# Nanobody variants against proteasome assembly chaperone 3

The target is proteasome assembly chaperone 3 from a Candidatus Bathyarchaeota archaeon.

Target sequence: MSFLERTQEYKGVLFHLRLLTLENAVIAFFYEGEMKLGTLAVSMPMSVEESVSRSSVLLGGRYMVASRILSERLSAHYRKMSLVSFHSTHPEAEALRIYTGILNDLIQSSN

Starting nanobody, numbered sequentially along the chain: EVQLVESGGGLVKPGGSLRLSCAASGFTVSGNFLFWFRQAPGKEREFVSAILLPELILYADSVKGRFTISRDNAKNSLYLQMNSLRAEDTAVYYCVTILPRGGRPEAYWGQGTLVTVSS

Modelled complex:
């Protein structure tokens, strides 16, 4: 079990990523301020004949699309099941852009 | 066949306690993500608690310090101990897991058990 953390400030707000890599899964928490659960999405890696990662939203509401995008991205990169918690107080597209940037930085520095 | 069967709900006064059980079959609770969700009448489904790892347990802020999630691998069961119950805890409580089905993560839900907190 390994744990990584990244933080980025945007317009005076701290955006966080905490990522836990397990033998069989990756768990990522995207949040502002205190760590809390947001929209929950799960994805399987794209491992067979299909070109699209498989995902489902378990606890939805406001950030369903963004959560699926990040969970599919994580599962494809780590080749493991992913669980994503996406919390934000910002519009979905803006939050996704910021969190994707943080994830990109984390992935690049880990390679 | 994957099944989750909740039990232990009932009517309880504010400040009281209940223990919910979830008997699992068709998969092992060990090594899988386990959740409790709840849904009050006319409201959206909300997260209550999860066991994602033996040492990674999560609670919604509204229940932290009052509810305790646990698992018994020998009985293949998940539990939710609910203390200091409040009227706002009134809901149907669901046990949930995630398993692959044809390469897709699928959520499997129990039928739910009703908890009513009332004077």
């Amino acid at each position: 079990m390994s744990f990584l953390e990244r933080t980025q400030e945007y317009k005076g707000v701290l955006f966080h990523l905490r990522l836990l890599t397990l033998e069989n899964a990756v768990i990522a928490f995207f949040y502002e301020g205190e760590m809390k659960l947001g929209t929950l999405a799960v994805s399987m890696p794209m491992s067979v004949e299909e070109s699209v990662s498989r995902s489902s939203v378990l606890l939805g509401g406001r950030y369903m699309v963004a959560s699926r995008i990040l969970s599919e991205r994580l599962s494809a990169h780590y080749r493991k099941m992913s669980l994503v918690s996406f919390h934000s107080t910002h519009p979905e597209a803006e939050a996704l852009r910021i969190y994707t940037g943080i994830l990109n930085d984390l992935i690049q520095s880990s390679n | 066949e994957v099944q989750l069967v909740e039990s232990g709900g009932g009517l309880v006064k504010p400040g009281g306690s209940l223990r919910l059980s979830c008997a699992a079959s068709g998969f092992t609770v060990s090594g899988n993500f386990l959740f409790w969700f709840r849904q009050a009448p006319g409201k959206e489904r909300e997260f209550v608690s999860a066991i994602l790892l033996p040492e990674l347990i999560l609670y919604a802020d509204s229940v932290k310090g009052r509810f305790t999630i646990s698992r018994d691998n020998a009985k293949n069961s998940l539990y939710l101990q609910m203390n200091s119950l409040r009227a706002e805890d009134t809901a149907v409580y669901y046990c949930v897991t995630i398993l692959p089905r044809g390469g897709r993560p699928e959520a499997y839900w129990g039928q739910g058990t009703l908890v009513t907190v009332s004077s």

Every structure and outcome described here is a computed prediction, not a measurement.

## L52T and L58F

In the binder's CDR2, L52 rests on target I27 and L83, and binder L58 on target F29 and L37. What happens when the first becomes threonine and the second phenylalanine?

The variant is predicted to bind more weakly than the starting design, which remains the current lead. It has no reliable bound structure to inspect. Threonine may cover its hydrophobic patch poorly, or phenylalanine may crowd its neighbors, but the two effects cannot be separated.

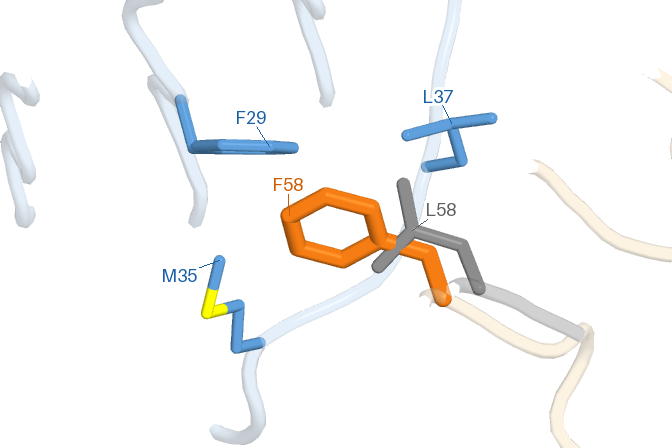
The L58F edit near target F29, M35 and L37, with the old side chain in gray, the new one in orange and target residues in blue. Throughout, dashed lines are the polar contacts of just the one model drawn; the text follows the consensus of the predictions, so the two can differ.

## E55L

Binder E55, also in CDR2, lies against target M1. Would leucine be a better partner for that methionine?

Predicted binding is about the same, and the edit is not kept. L55 makes no lasting contact with the target, which suggests that a hydrophobic side chain finds little to bury here.

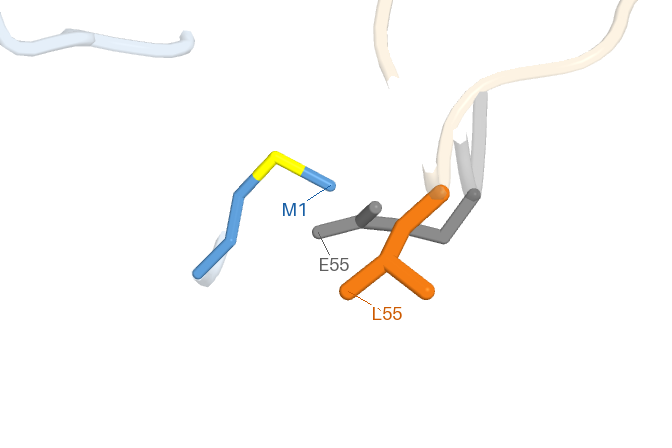
The E55L edit beside target M1.

## G103D and R104H

In the binder's CDR3, G103 grazes target M44 and R54, while R104 holds its positive charge close to that same arginine. How do aspartate at 103 and histidine at 104 fare?

The pair is predicted to be tolerated, with no real gain, so the current lead stands. D103 lies against target S47 and V48, hydrogen bonding to S47 and the V48 backbone, while H104 only skims the surface. Binder F37 and F47 gain contacts with target L58 and L40, respectively, but binder F33 loses target I27. These gains and losses may offset one another.

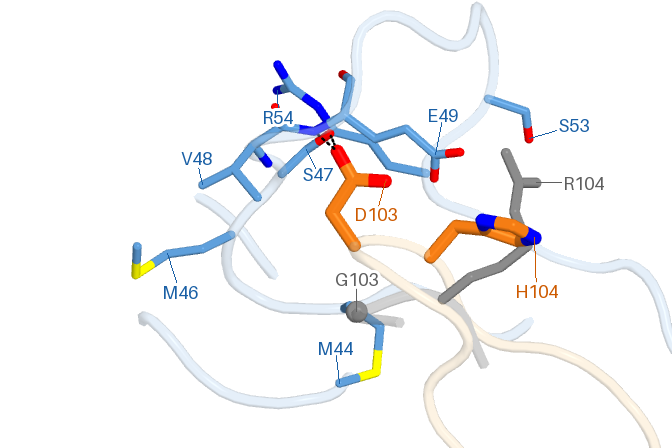
G103D and R104H among target residues including M44, S47, V48 and R54.

## P105E

Binder P105 in CDR3 nestles against target V42, S43, M44, R54 and S55, and its backbone hydrogen bonds to target S56. Can glutamate take its place?

The edit is predicted to be damaging and is dropped. The complex can no longer be modelled with confidence. A likely reason is that proline's compact ring both fits these strands and restrains the loop, whereas glutamate is flexible and costly to remove from water.

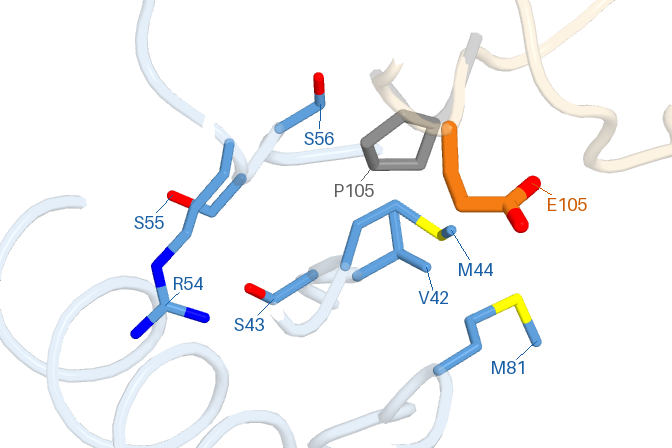
P105E with target V42 to M44, R54 to S56 and M81.

## I98R

The binder's I98, in CDR3, sits on target V42 and L58. What does arginine do there?

It is predicted to diminish binding, and the current lead keeps isoleucine. No dependable binding geometry emerges. Both target partners are nonpolar, so they probably offer nothing to compensate for burying a long, charged side chain.

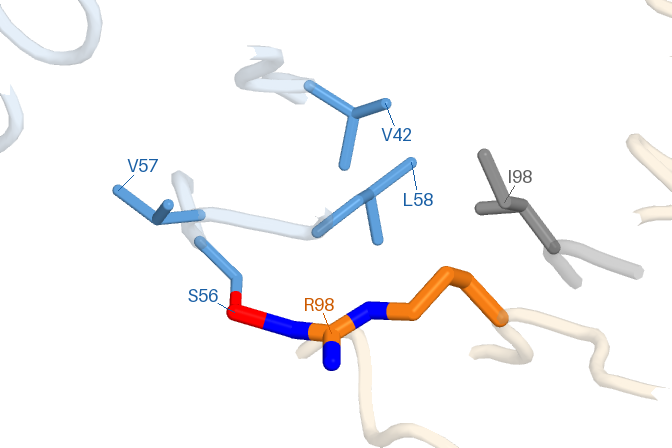
I98R beside target V42, S56, V57 and L58.

## I98V and A107I

Binder I98 contacts target V42 and L58, and A107, further along CDR3, just reaches that leucine. What follows from shortening the first to valine and enlarging the second to isoleucine?

This variant is predicted to bind more tightly and becomes the current lead. V98 retains both partners, I107 settles against target S56 and L58, and framework residue F37 of the binder also gains target L58. Fuller hydrophobic coverage of that leucine is a plausible explanation, although neither edit can be credited alone.

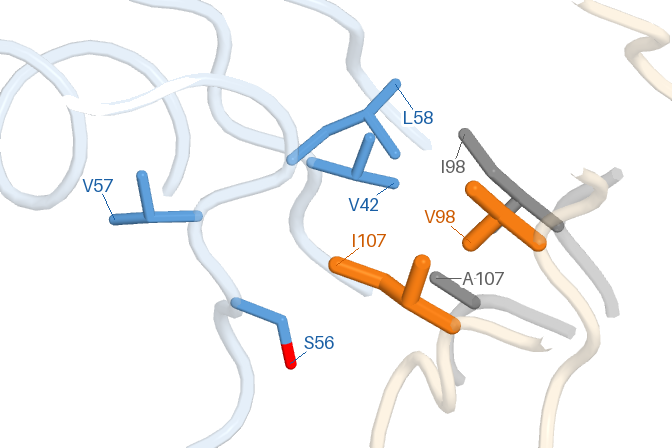
I98V and A107I with target V42, S56, V57 and L58.

## G31R and I107D

Binder G31 in CDR1 brushes target N24, and I107 leans on target S56 and L58. How does the design respond to arginine at 31 and aspartate at 107?

It comes out behind in the prediction, so neither edit is retained. R31 still only brushes N24. D107 keeps target L58 but loses S56, and the backbone hydrogen bond from binder P105 to S56 also disappears. These changes point toward the aspartate, a charge placed against a leucine, without ruling out a cost from R31.

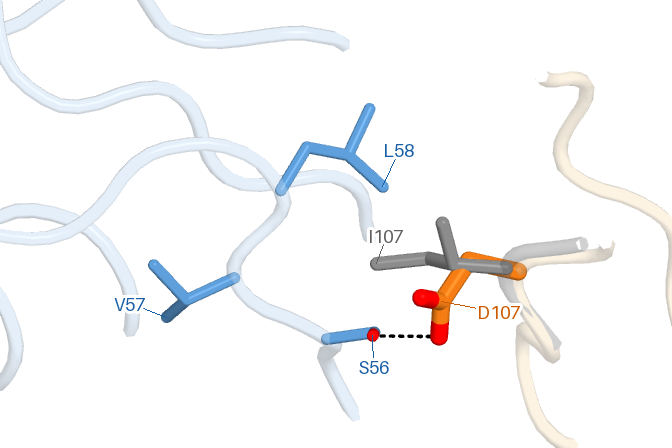
I107D alongside target S56, V57 and L58.

## G102Y

G102 in the binder's CDR3 has only a glancing contact with target V48. Does a tyrosine ring make a difference?

The prediction is essentially unchanged, as is the current lead. Y102 finds no steady partner on the target, so the position seems to have room for bulk without rewarding it.

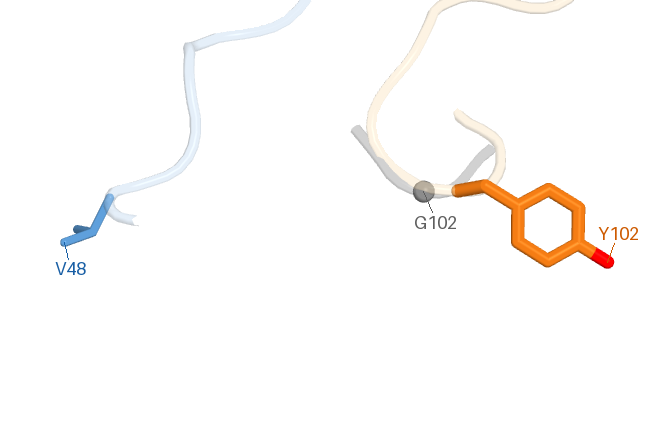
G102Y near target V48.

## L56V and R104T

In the current lead, CDR2 residue L56 lightly touches target L20 and I27, and binder R104 rests against target V52. What comes of valine at 56 and threonine at 104?

The variant comes out level in the prediction and is not carried forward. V56 remains loosely associated with target M1, L20 and I27. T104 keeps target V52 and adds a hydrogen bond to the backbone of target S53, which may do little more than replace a bond to water.

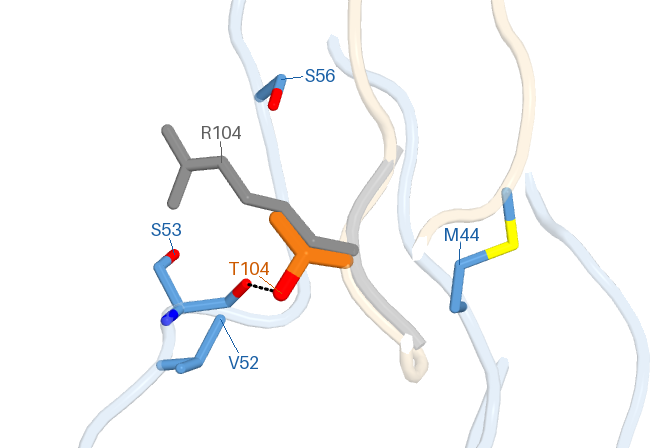
R104T with target M44, V52, S53 and S56.

## G102L and P105N

Binder G102 skims target V48, while P105 fits against target V42 to M44 and R54 to S56, with its backbone bonded to S56. Are leucine at 102 and asparagine at 105 suitable replacements?

The result is expected to be a weaker binder and is set aside. Its placement on the target is uncertain. Since position 102 accepts tyrosine and P105E alone is unfavorable, losing the proline is the likelier cause.

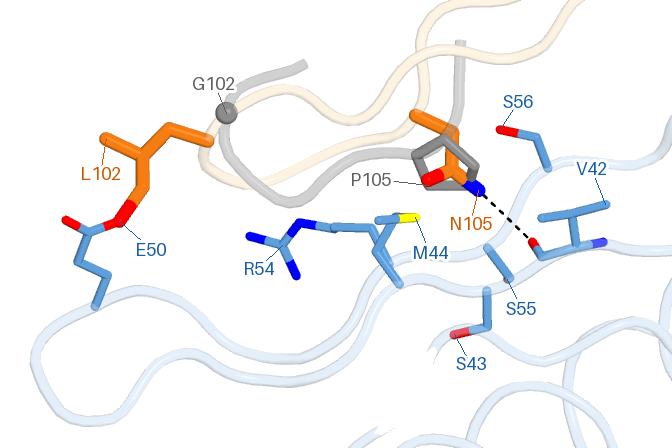
P105N and G102L with target V42 to M44, E50 and R54 to S56.

## P105L

The ring of binder P105 meets the target strands carrying V42 to M44 and R54 to S56. Can leucine, another nonpolar residue, do the same job?

Binding is predicted to be far weaker, and proline stays. No trustworthy complex is obtained. Hydrophobicity alone appears insufficient: the site probably depends on proline's small size or on the backbone shape it imposes.

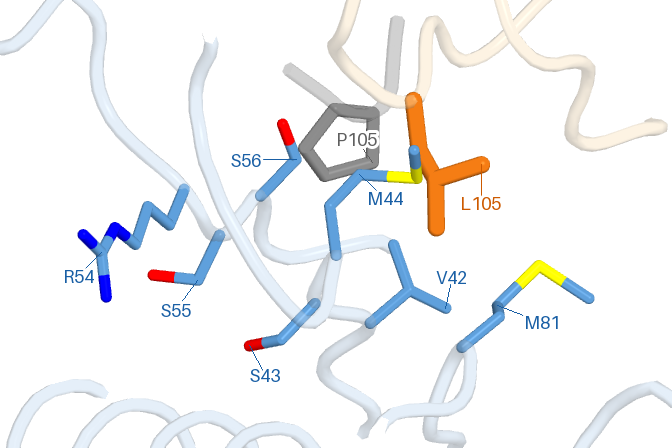
P105L amid target V42 to M44, R54 to S56 and M81.

## V96T and R104G

At the base of the binder's CDR3, V96 makes slight contact with target L58, while binder R104 lies on target V52. What is the effect of threonine at 96 together with glycine at 104?

The pair is predicted to be advantageous, and both edits enter the current lead. T96 touches target L58 just as lightly, and G104 only grazes target M44 and R54, so the contacts do not explain the gain. Glycine may ease the turn before P105 or remove repulsion from target R54. However, the variants with histidine or threonine at 104 show no predicted gain, and T96 may contribute.

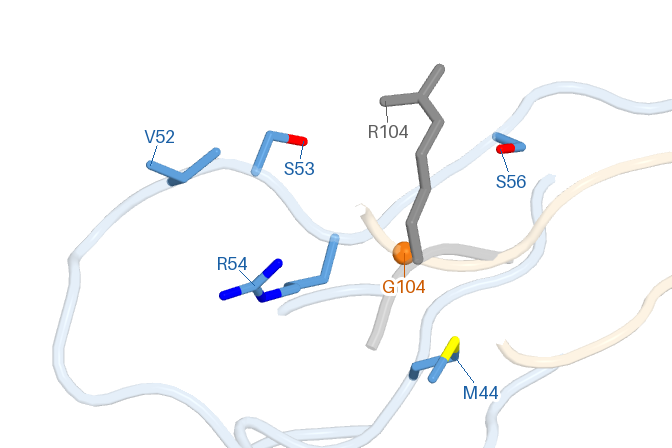
R104G near target M44, V52, S53, R54 and S56.

## L53T

In the current lead, L53 of CDR2 makes only marginal contact with target L22, N24 and I27. How does the smaller, more polar threonine compare?

This single edit is predicted to boost binding greatly and joins the current lead. T53 sits firmly against target L22. In CDR3, binder V98 and P100 both gain target M81, while binder F33 gives it up. The shorter side chain may let the whole nanobody seat differently, so that an edit in one loop improves the fit of another.

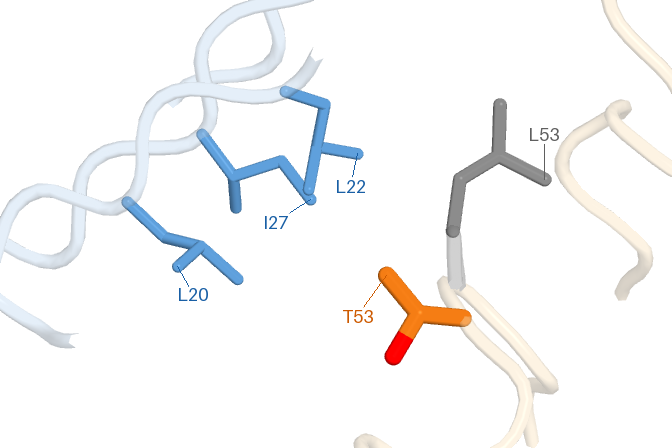
L53T with target L20, L22 and I27, the old binder superimposed on the new pose.

## V98M and P105F

Binder V98 now contacts target V42, L58 and M81, and P105 retains its place on the strands and its backbone bond to target S56. What if they become methionine and phenylalanine, respectively?

The variant falls far behind in the prediction and is discarded. With no convincing bound arrangement, crowding by the larger side chains is only an inference. The result agrees with the other replacements of P105, but says little about M98 by itself.

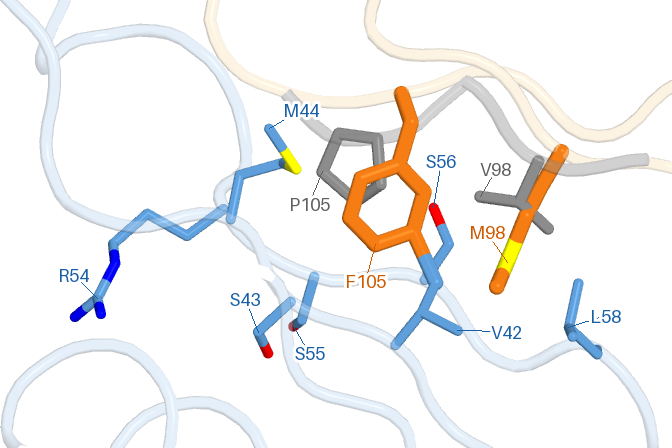
P105F and V98M with target V42 to M44, R54 to S56 and L58.

## L52R and P100W

Binder L52 covers target I27 and L83, and P100 in CDR3 presses against target M44 and M81. How do arginine at 52 and tryptophan at 100 suit these surfaces?

Together they are predicted to be severely damaging, leaving the current lead in place. The binder cannot be positioned with confidence. Arginine would bring charge to a nonpolar patch, and tryptophan would replace a small, rigid residue with a very bulky one. Either could be responsible.

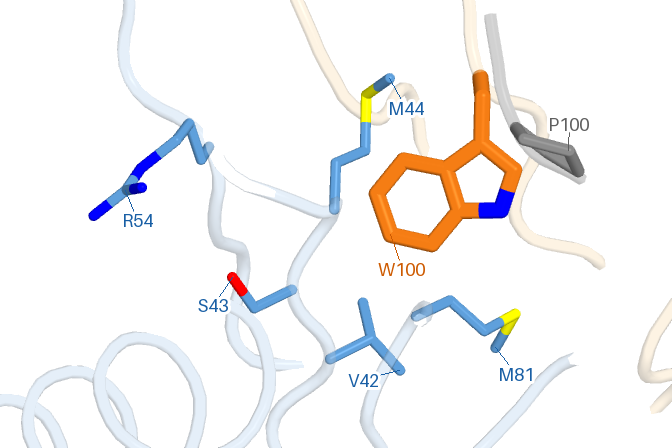
P100W with target V42, S43, M44, R54 and M81.

## T96V and I107A

Binder T96 just touches target L58, and I107 lies across target S56 and L58. What happens when they return to the starting valine and alanine?

This is expected to be a much weaker binder, so T96 and I107 stay. V96 has no persistent target contact, and A107 scarcely reaches target L58. Binder V98 also loses target M81, and P105 loses its hydrogen bond to target S56. That bond is likewise missing in the variant with D107, suggesting that isoleucine helps hold CDR3 against the strand, although neither variant isolates it.

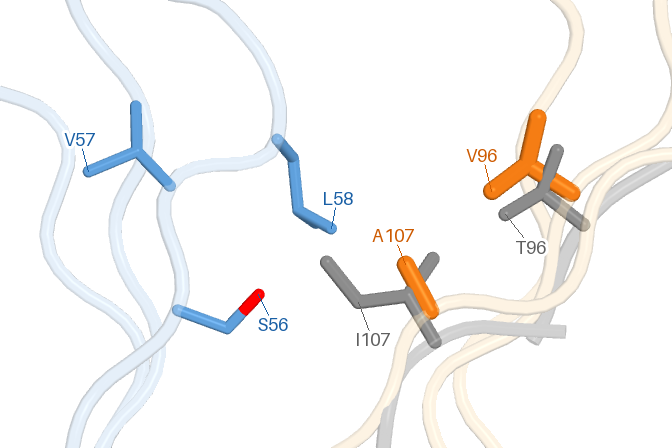
I107A and T96V beside target S56, V57 and L58.

## F35Y and R101I

Binder F35 in CDR1 rests on target L58, while R101 in CDR3 brushes target M44. How does a variant with tyrosine at 35 and isoleucine at 101 perform?

It is predicted to bind much more weakly and is not kept. Y35 still meets target L58, but I101 has no stable partner. Binder F33 gains target A25 and M81, whereas binder V98 and P100 lose M81 and binder L56 loses target F29. The added hydroxyl may be awkward in nonpolar surroundings and shift the binder, though an effect of I101 on the loop is also possible.

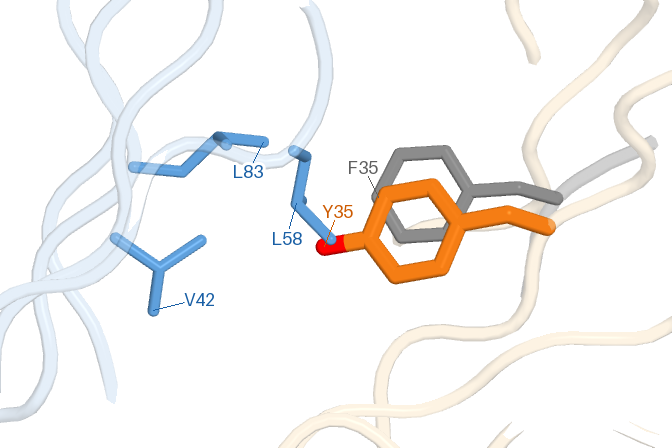
F35Y with target V42, L58 and L83.

## L56I

In the current lead, binder L56 lies against target F3 and F29. Is its isomer isoleucine interchangeable with it?

The edit is predicted to diminish binding sharply, so leucine remains. I56 contacts target M1 instead of the aromatic rings, and binder V98 loses target M81. Isoleucine branches closer to the backbone and may not reach the same space. Valine, similarly branched, is tolerated in an earlier paired variant, but there the original leucine has only light contacts to lose.

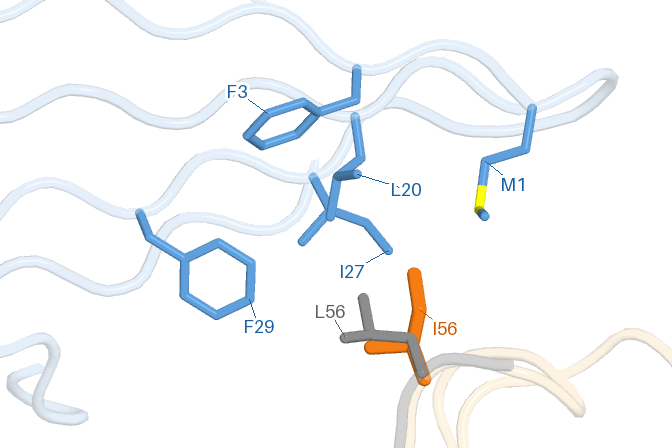
L56I among target M1, F3, L20, I27 and F29.

## L52I

Binder L52 sits against target I27 and L83. What does exchanging leucine for isoleucine do at this position?

The variant comes out behind in the prediction and does not replace the current lead. I52 keeps both partners, so local contacts do not account for the result, but binder V98 again loses target M81. The altered branching may tilt the binder enough to loosen CDR3.

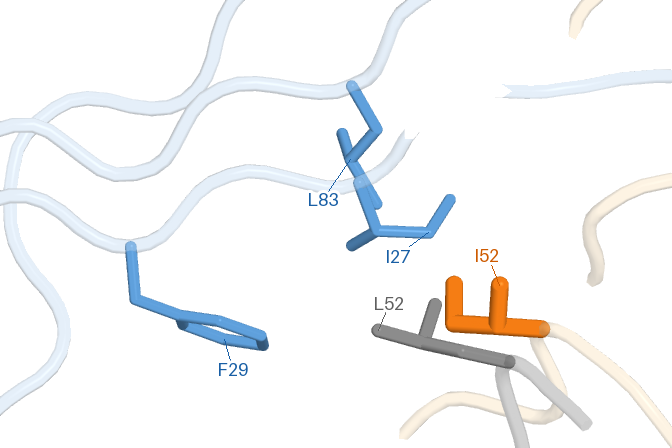
L52I with target I27, F29 and L83.

## What this target wants from a binder

The best design overall carries L53T, V96T, I98V, R104G and A107I. Its interface is modelled with confidence, and it is predicted to bind far more tightly than the start.

Final sequence: EVQLVESGGGLVKPGGSLRLSCAASGFTVSGNFLFWFRQAPGKEREFVSAILTPELILYADSVKGRFTISRDNAKNSLYLQMNSLRAEDTAVYYCTTVLPRGGGPEIYWGQGTLVTVSS

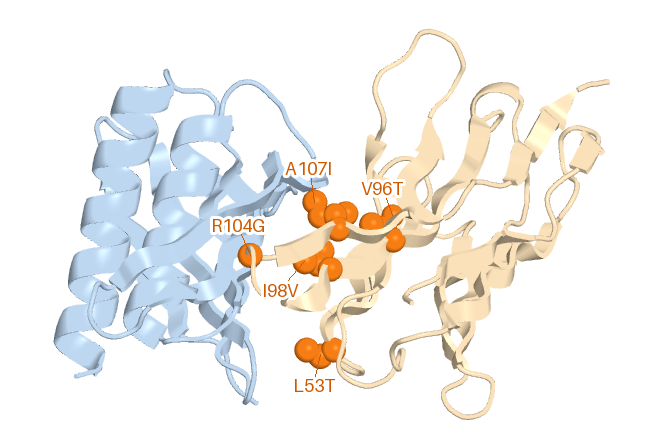
The whole final complex, with the target in pale blue, the binder in pale orange and side chains that differ from the start as orange spheres.

The predictions favor a closely fitted hydrophobic surface laid across the target's strands. In the binder's CDR3, that means proline at 105, with its backbone bonded to target S56, and compact nonpolar residues at 98 and 100, where valine and proline share target M81. Binder I107, V98, F35 and F37 together surround target L58. Threonine at 96 and glycine at 104 are favored as a pair, and in the final model the backbone of binder G103 hydrogen bonds to target R54.

In CDR2, the predictions favor a small threonine at 53 against target L22, and leucines at 52, 56 and 58. Binder L52 joins F33 on target I27 and L83, binder L56 reaches target F3 and F29, and binder L58 covers target F29 and L37, sharing the latter with binder F47.

They disfavor replacing binder P105, putting charge against the nonpolar patches, and adding bulk where the fit is already close. Even isoleucine in place of leucine at 52 or 56 is predicted to weaken binding. Binder positions 55 and 102 accept the single edits tried without benefit, and variants with extra hydrogen bonds from 103 or 104 bring no predicted gain.